The binder, a nanobody, covers a mostly helical surface of an HPt domain-containing protein from Flavobacteriales, where aromatic and small hydrophobic side chains lie beside several acidic ones. All structures and changes in binding described here come from computation, and none has been measured in the laboratory.

Target sequence: MEMHPRFDQYDAIFGDDPQAYQEFLEALEATLIKSKRNLLEAAAAQDWNVISATRHSLKPTMTLLGAEPVNDLLHQWRPSMSALDPSALDAMLSLVLDAIADKKAKTA

Starting nanobody: QVQLVESGGGLVQAEGSLRLSCLVSGDVSNVIAMGWYRQAPGKQREFVARIFLFGIIHYADSVRGRFTISKDNSKKTLYLQMGSLQPEDTAVYYCRLSASGSYWGQGTQVTVSS

In silico complex, binder last:
Amino acid sequence: MEMHPRFDQYDAIFGDDPQAYQEFLEALEATLIKSKRNLLEAAAAQDWNVISATRHSLKPTMTLLGAEPVNDLLHQWRPSMSALDPSALDAMLSLVLDAIADKKAKTA
Amino acid sequence: QVQLVESGGGLVQAEGSLRLSCLVSGDVSNVIAMGWYRQAPGKQREFVARIFLFGIIHYADSVRGRFTISKDNSKKTLYLQMGSLQPEDTAVYYCRLSASGSYWGQGTQVTVSS
């Protein structure tokens, strides 16, 4: 359960444009707050369309951040699985959001 | 390999309109942002507009309210609708894609005559 989000790939993409980087980090933070809320609500409602769409949308970003435990957990959020673990998702996405907030503060 | 091809530039009178297009070809993974930059003769390249993969849009102050950025994912095309054009908007306009790499088009000339 150890996860250490990394920004090295985003540093490479945005390293020559600090303003774009700040804008990206703000957009990412806002999006993940919304996605977390949507996933937790969809899990409670068993809204598999929202779960699947949000999993697909987040996967490339979680991969670039090195947050593969999020991808692994959401891969298991399927109609064939009898138990979802929304507390685990909440904790993992909160860790990612904390890392983004820290990165924003260090590059501000 | 990724290529960006701009089109829609040209000569237009002041107060006129143009629509720029940027066609993205090739396999692109992890698209983060797409945007427009411009460079006038003797000046540094400057930001014009950007749309992030999440739909959040930013504009430079000098174009806010006059230009509109949009995209059509099905056509792999980024647009810049430019209205109320002024001679100060004269520049080469470049499309940029920020993904696993940073990619630029070759540019399209926009010339606004008084």
């Amino acid at each position: 359960m150890e996860m250490h989000p990394r920004f090295d790939q985003y540093d490479a993409i945005f390293g020559d444009d600090p303003q774009a980087y700040q804008e990206f980090l703000e957009a990412l933070e806002a999006t993940l707050i919304k996605s977390k809320r949507n996933l937790l609500e969809a899990a409670a409602a068993q809204d598999w369309n929202v779960i699947s769409a949000t999993r697909h949308s987040l996967k490339p970003t979680m991969t670039l951040l090195g947050a593969e435990p999020v991808n692994d957990l959401l891969h298991q959020w399927r109609p064939s699985m009898s138990a979802l673990d929304p507390s685990a998702l909440d904790a993992m996405l909160s860790l990612v959001l904390d890392a983004i907030a820290d990165k924003k503060a260090k590059t501000a | 390999q990724v290529q960006l091809v701009e089109s829609g530039g040209g000569l237009v009178q002041a107060e006129g309109s143009l629509r720029l297009s940027c066609l993205v070809s090739g396999d692109v993974s992890n698209v983060i942002a797409m945007g427009w930059y411009r460079q006038a003769p003797g000046k540094q390249r400057e930001f014009v507009a950007r749309i992030f993969l999440f739909g959040i849009i930013h504009y430079a102050d000098s174009v806010r309210g006059r230009f509109t950025i949009s995209k059509d994912n099905s056509k792999k095309t980024l647009y810049l609708q430019m209205g109320s054009l002024q001679p100060e908007d004269t520049a080469v306009y470049y499309c940029r894609l920020s993904a696993s790499g940073s990619y630029w088009g070759q540019g399209t000339q926009v010339t606004v005559s008084s």

Residues are numbered sequentially along each chain, not by an antibody scheme. In the starting model, binder I32 in CDR1 rests against target Y10, F14 and F24, and binder N30 meets target L64. In CDR2, F52, F54, I56 and H58 lie along the target helix spanning E23 to T31. Binder R50 forms salt bridges with target D17 and E23, and binder R96 in CDR3 with D16 and D17. Framework Y37 also hydrogen-bonds to D17. Each trial alters the working design, meaning the best one so far.

## Trial 1: I56Y

The I56Y variant shows better predicted binding. The CDR2 isoleucine touches target A27, whereas tyrosine extends to target A30 as well, and binder F52 gains contact with target F14. Alanines leave a flat patch on a helix, and the ring may help by covering more of it. Y56 enters the working design.

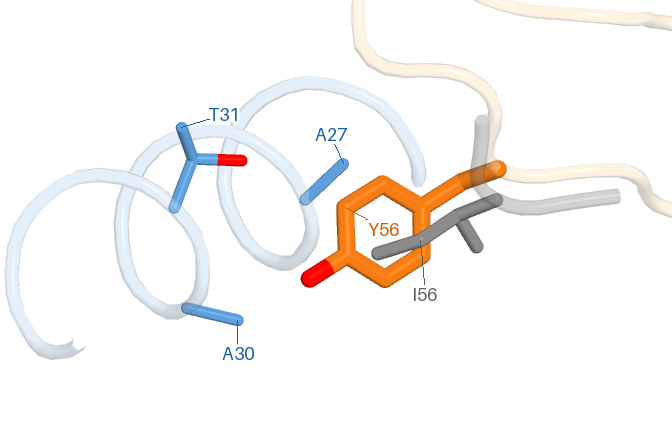
I56Y beside target A27, A30 and T31, with the old side chain in gray, the new one in orange and target residues in blue. Here and below, any dashes link polar atoms that lie close in one sampled model; some don't hold up in repeat predictions, and the text doesn't count them.

## Trial 2: I32L

Predicted binding with I32L improves. Leucine keeps this CDR1 position against target Y10, F14 and F24 and adds I13, while binder A33 and S98 both come to meet F14. Leucine branches farther from the backbone than isoleucine, which probably suits the shape of this hydrophobic cluster. L32 is carried forward.

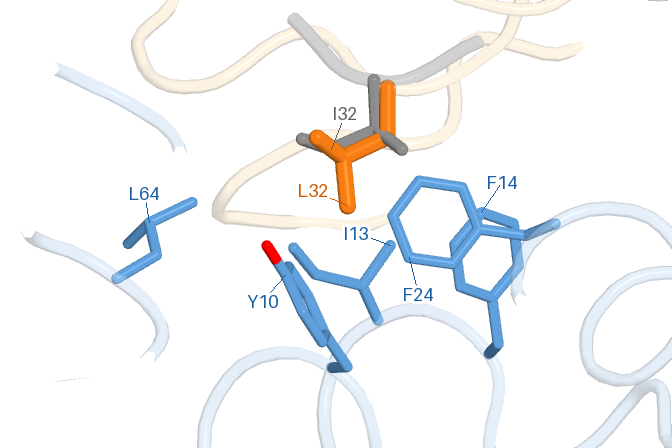
I32L among target Y10, I13, F14, F24 and L64.

## Trial 3: R50I, S98T, A99V, S100A

Relative to the working design, R50I, S98T, A99V and S100A together make a much poorer predicted binder, with no reliable placement on the target. Isoleucine cannot reproduce the salt bridges from R50 to target D17 and E23. The CDR3 changes affect lighter contacts, with target F14 and I13, but this trial alone cannot apportion the loss. The set is discarded.

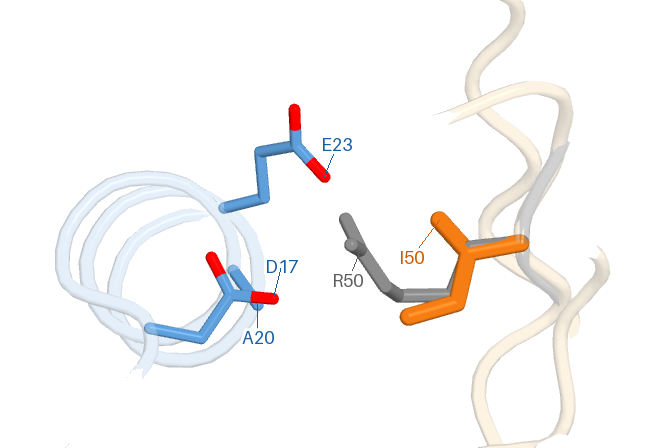
R50I near target D17, A20 and E23, with the variant laid onto the earlier design's pose.

## Trial 4: F54M

The F54M variant shows essentially unchanged predicted binding. In CDR2, phenylalanine lies against target L28 and T31; methionine keeps L28 and trades T31 for F24 and A27. A flexible nonpolar chain apparently serves about as well as the ring here. F54 stays.

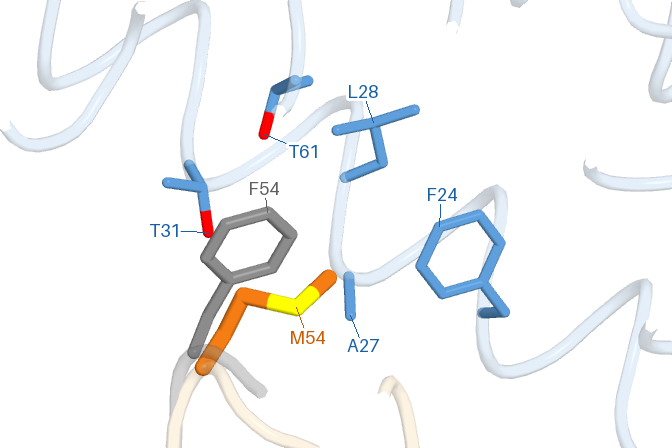
F54M with target F24, A27, L28, T31 and T61.

## Trial 5: A99L

Binding with A99L is predicted to worsen. Both side chains only graze target I13 from CDR3, so the added bulk gains nothing. Binder N30 also loses target L64, although the contacts do not show why. A99 is retained.

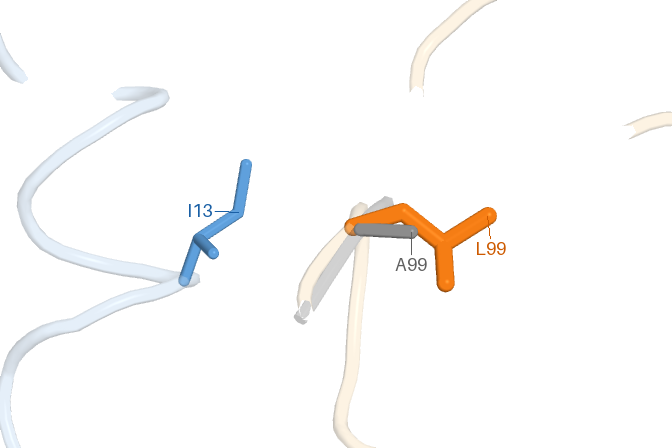
A99L next to target I13.

## Trial 6: R50K, F52L

R50K and F52L make the nanobody a far weaker predicted binder than the working design, and its position on the target becomes uncertain. Lysine keeps the charge but is shorter than arginine and may fail to span target D17 and E23. Leucine removes the ring that meets target F14, E23 and F24. Either could be responsible, and neither is kept.

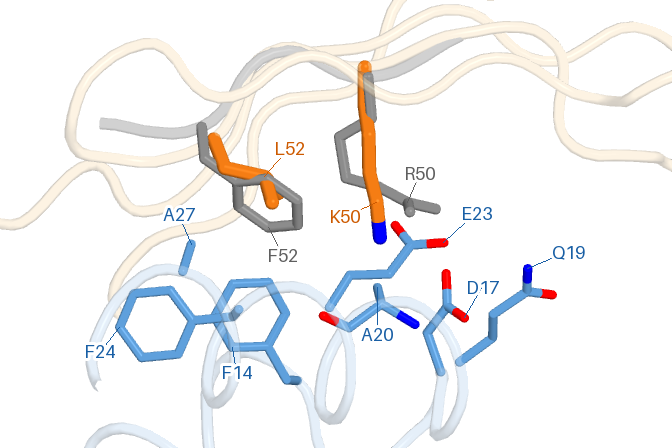
R50K and F52L near target F14, D17, A20, E23 and F24, with the variant laid onto the earlier design's pose.

## Trial 7: A33P

The A33P variant shows much poorer predicted binding and yields no dependable model of the complex. Alanine touches target F14, directly beside binder L32. Proline restricts the backbone and removes its amide hydrogen, which could distort the end of CDR1. A33 remains.

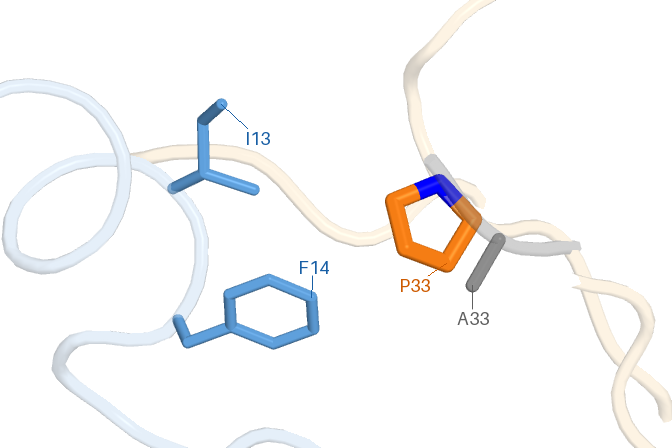
A33P beside target I13 and F14.

## Trial 8: Y56F

Predicted binding with Y56F holds. Phenylalanine covers target A27 and A30 just as tyrosine does, which suggests that the hydroxyl contributes little. The working design keeps Y56.

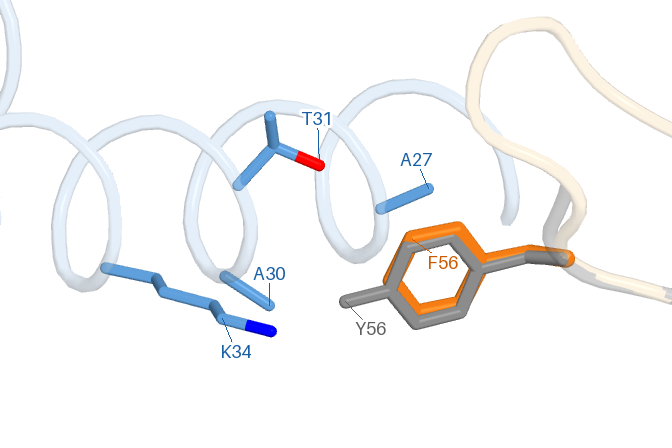
Y56F with target A27, A30, T31 and K34.

## Trial 9: R50G, S98I

Compared with the working design, R50G with S98I gives a much poorer predicted binder that cannot be placed with confidence. Glycine removes the side chain linking target D17 and E23, and isoleucine adds branched bulk where serine meets target F14. The missing arginine is a plausible cause, though it is not isolated. Both changes are dropped.

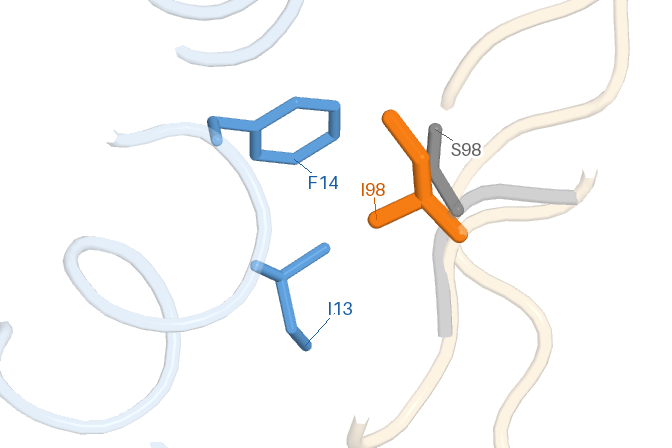
S98I near target I13 and F14, with the variant laid onto the earlier design's pose.

## Trial 10: N30D

The N30D variant shows poorer predicted binding. Asparagine and aspartate both touch target L64 from CDR1, so the contacts do not explain the decline. A negative charge may be unwelcome beside a leucine on an already acidic surface. N30 stays.

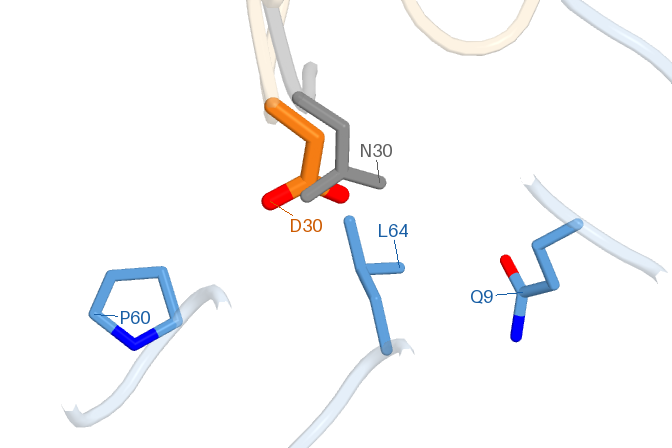
N30D with target Q9, P60 and L64.

## Trial 11: F54Y, Y56L

Predicted binding with F54Y and Y56L worsens sharply. Binder Y54 keeps target T31 and hydrogen-bonds to T61 but leaves L28, while binder L56 keeps target A27 and gives up A30. Binder H58 gains a hydrogen bond to target E23. The new polar bonds apparently do not repay the lost nonpolar contact, though the two changes cannot be separated. The pair is rejected.

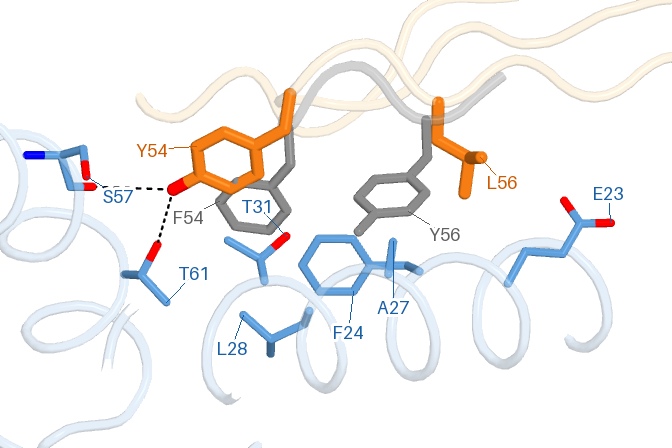
F54Y and Y56L with target E23, A27, L28, T31 and T61.

## Trial 12: L32F, F52I, H58N, S98G

Against the working design, L32F, F52I, H58N and S98G produce a far poorer predicted binder that sits differently on the target. Binder F32 reaches target Q9 and L64 but loses F24, I52 retains only target F24, and N58 and G98 make just glancing contacts. Binder Y37 and R50 both lose their bonds to target D17, despite new contacts elsewhere. The larger ring at 32 may displace the nanobody, but no single change can be blamed. None is adopted.

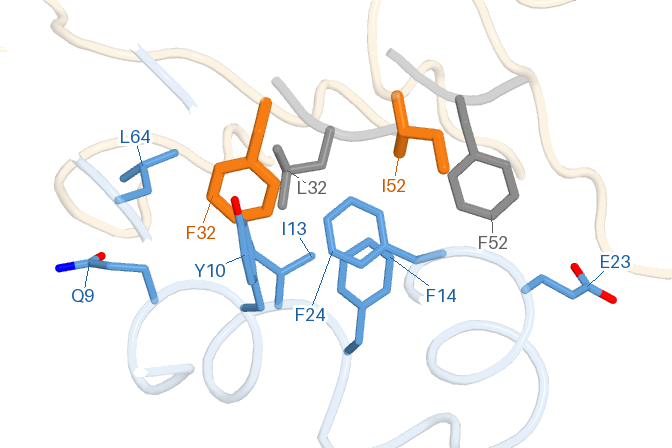
L32F and F52I with target Q9, Y10, I13, F14, E23, F24 and L64.

## Trial 13: F52Y

The F52Y variant shows about the same predicted binding. Tyrosine preserves the contacts with target F14, E23 and F24, reaches A20, and hydrogen-bonds to E23 and the A20 backbone. These bonds may only offset the cost of taking the hydroxyl out of water. F52 is retained.

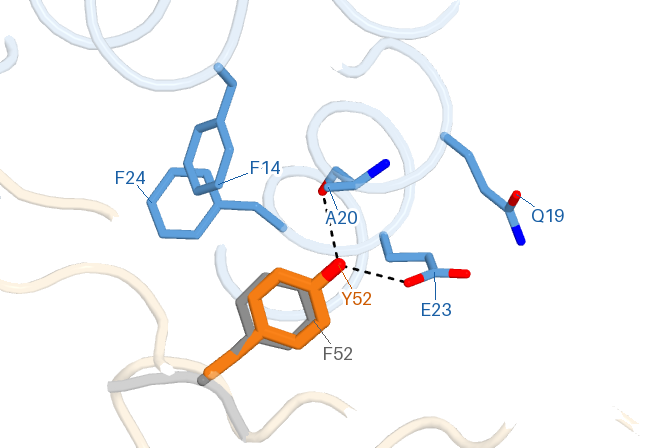
F52Y with target F14, Q19, A20, E23 and F24.

## Trial 14: A33S, F52L, R96Y, S98A

Binding with A33S, F52L, R96Y and S98A is predicted to fall steeply. Binder S33 still meets target F14, but L52 and A98 do not. Binder Y96 merely brushes target I13, where arginine forms salt bridges with the loop residues D16 and D17. Binder L53 and Y56 gain contacts with target F24 and T31, respectively, while N30 loses L64. The lost charge pairing is a likely contributor, though not tested alone. The working design is unchanged.

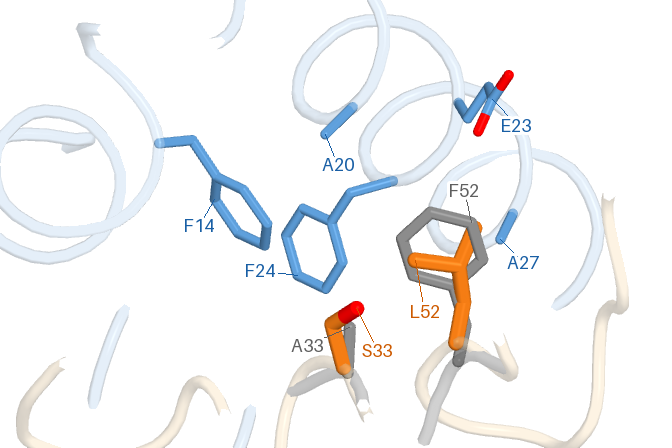
A33S and F52L with target F14, A20, E23, F24 and A27.

## Trial 15: R50I

Relative to the working design, R50I makes the nanobody a much poorer predicted binder, without a reliable position on the target. This change alone is thus enough to produce a loss like that in trial 3. Arginine lies over target A20 and pairs with both D17 and E23, and a short, uncharged side chain presumably leaves those acids without a partner. R50 stays.

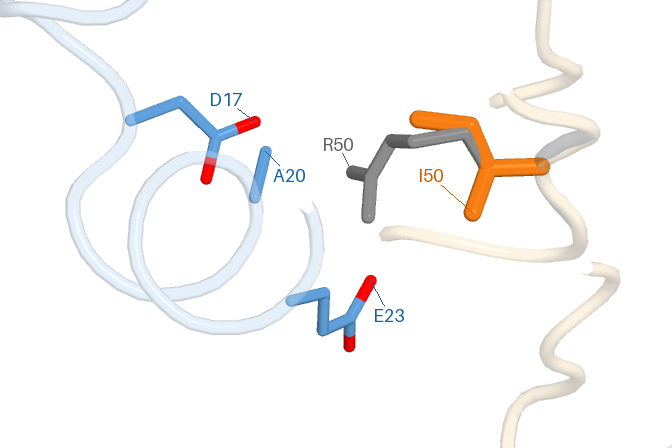
R50I by target D17, A20 and E23, with the variant laid onto the earlier design's pose.

## Trial 16: H58K, S98F

The variant with H58K and S98F shows better predicted binding. Lysine, like histidine, lies against target E23, and it brings a positive charge to this acidic region. In CDR3, F98 keeps the serine's contact with target F14 and extends to A20, while binder F52 loses F14. Better charge matching and greater hydrophobic coverage could each contribute. Both changes join the working design.

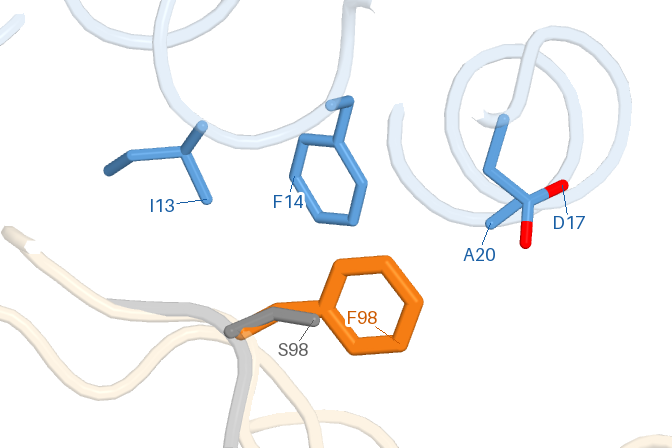
S98F with target I13, F14, D17 and A20.

## Trial 17: F52I, L53Q, Y56V, S100N

Predicted binding with F52I, L53Q, Y56V and S100N improves. Binder I52 keeps target E23 and F24, Q53 lightly touches F24, A27 and T61, and V56 holds A27 but not A30. Binder N100 has no persistent contact. Binder F54 gains target A27, and A33 loses F14. The contacts offer no clear explanation, although smaller side chains may let CDR2 settle differently now that F98 is present. Rings at 52 and 56 are evidently not essential, and all four changes are carried forward.

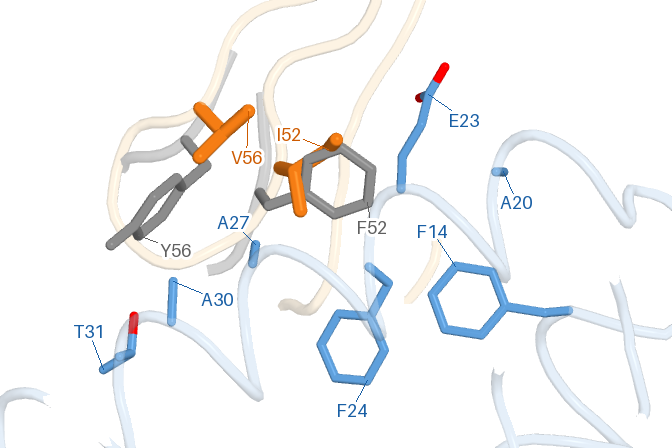
F52I and Y56V with target F14, E23, F24, A27, A30 and T31.

## Trial 18: R50Y, G101A

R50Y and G101A make the nanobody a far weaker predicted binder than the working design. Tyrosine touches target A20 and E23 but forms no salt bridges, and CDR3 A101 grazes target I13 as glycine does. Binder I52 gains target A27, while F54 loses it and F98 loses D17. Given trial 15, the arginine's removal is the likelier cause. Neither change is kept.

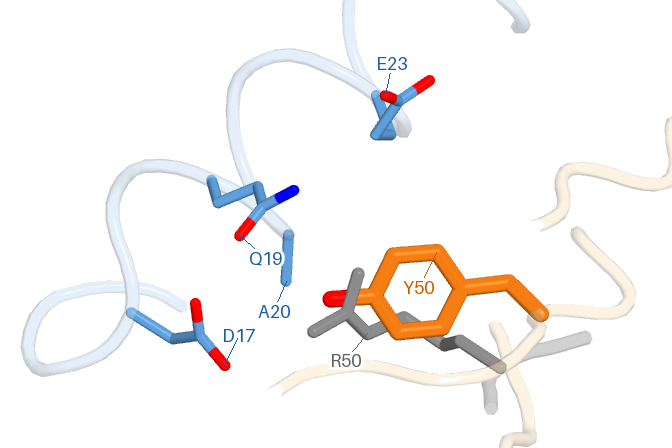
R50Y with target D17, Q19, A20 and E23.

## Trial 19: I52K, S102N

The variant with I52K and S102N shows much poorer predicted binding. Binder K52 and K58 both form salt bridges with target E23, but position 52 loses target F24, F54 loses A27 and F98 loses D17. In CDR3, N102 only skims target I13 and D16. Extra charge beside E23, which R50 already engages, may be a poor exchange for hydrophobic contact, though I52K is not isolated. The pair is discarded.

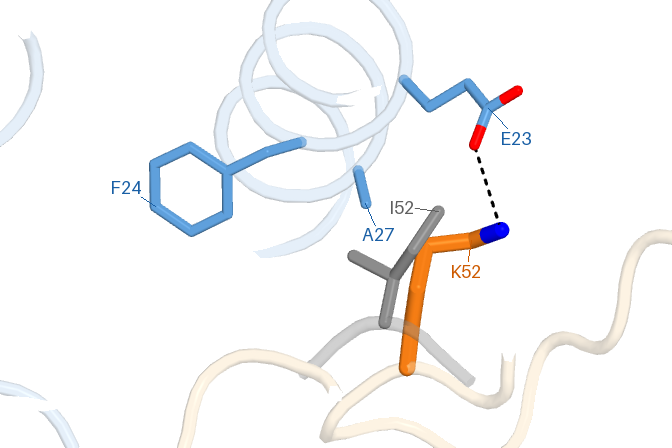
I52K with target E23, F24 and A27.

## The final design and the target's preferences

The best design overall comes from trial 17 and differs from the start by I32L, F52I, L53Q, I56V, H58K, S98F and S100N. Its interface is modelled with confidence, and it is predicted to bind far better than the starting nanobody.

Final nanobody: QVQLVESGGGLVQAEGSLRLSCLVSGDVSNVLAMGWYRQAPGKQREFVARIIQFGVIKYADSVRGRFTISKDNSKKTLYLQMGSLQPEDTAVYYCRLFANGSYWGQGTQVTVSS

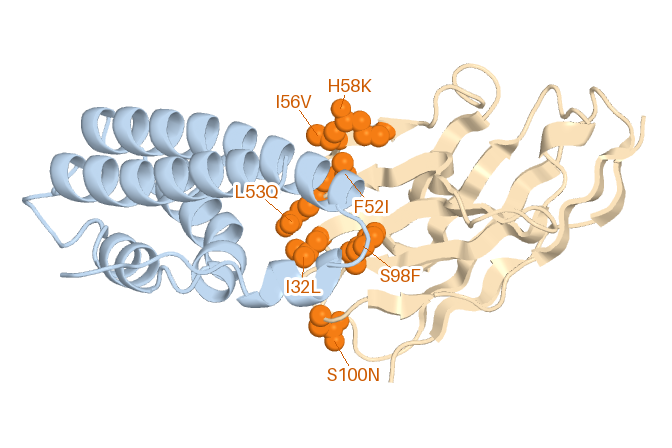
The whole final complex, with the target in pale blue, the binder in pale orange and side chains that differ from the start as orange spheres.

The predictions favor a binder that pairs with the target's acids while covering the hydrophobic patch beside them. Arginine at binder position 50, bridging target D17 and E23, has the strongest support, since every variant lacking it fares much worse. Binder R96 and Y37 complete the network around target D16 and D17, although neither is tested alone.

On the hydrophobic patch, the predictions favor leucine at binder position 32, against target Y10, I13, F14 and F24. Phenylalanine at 98, over target F14 and A20, is favored jointly with lysine at 58 beside E23. Along the helix, position 52 suits a hydrophobic side chain that reaches target F24, and 54 suits phenylalanine or methionine against L28. Position 56 covers target A27 with either an aromatic ring or, in the final combination, valine.

The changes to avoid are replacement of R50, proline at 33, aspartate at 30 and leucine at 99. Added hydrogen bonds or salt bridges bring no predicted gain in the variants that also give up nonpolar contact with target F24 or L28.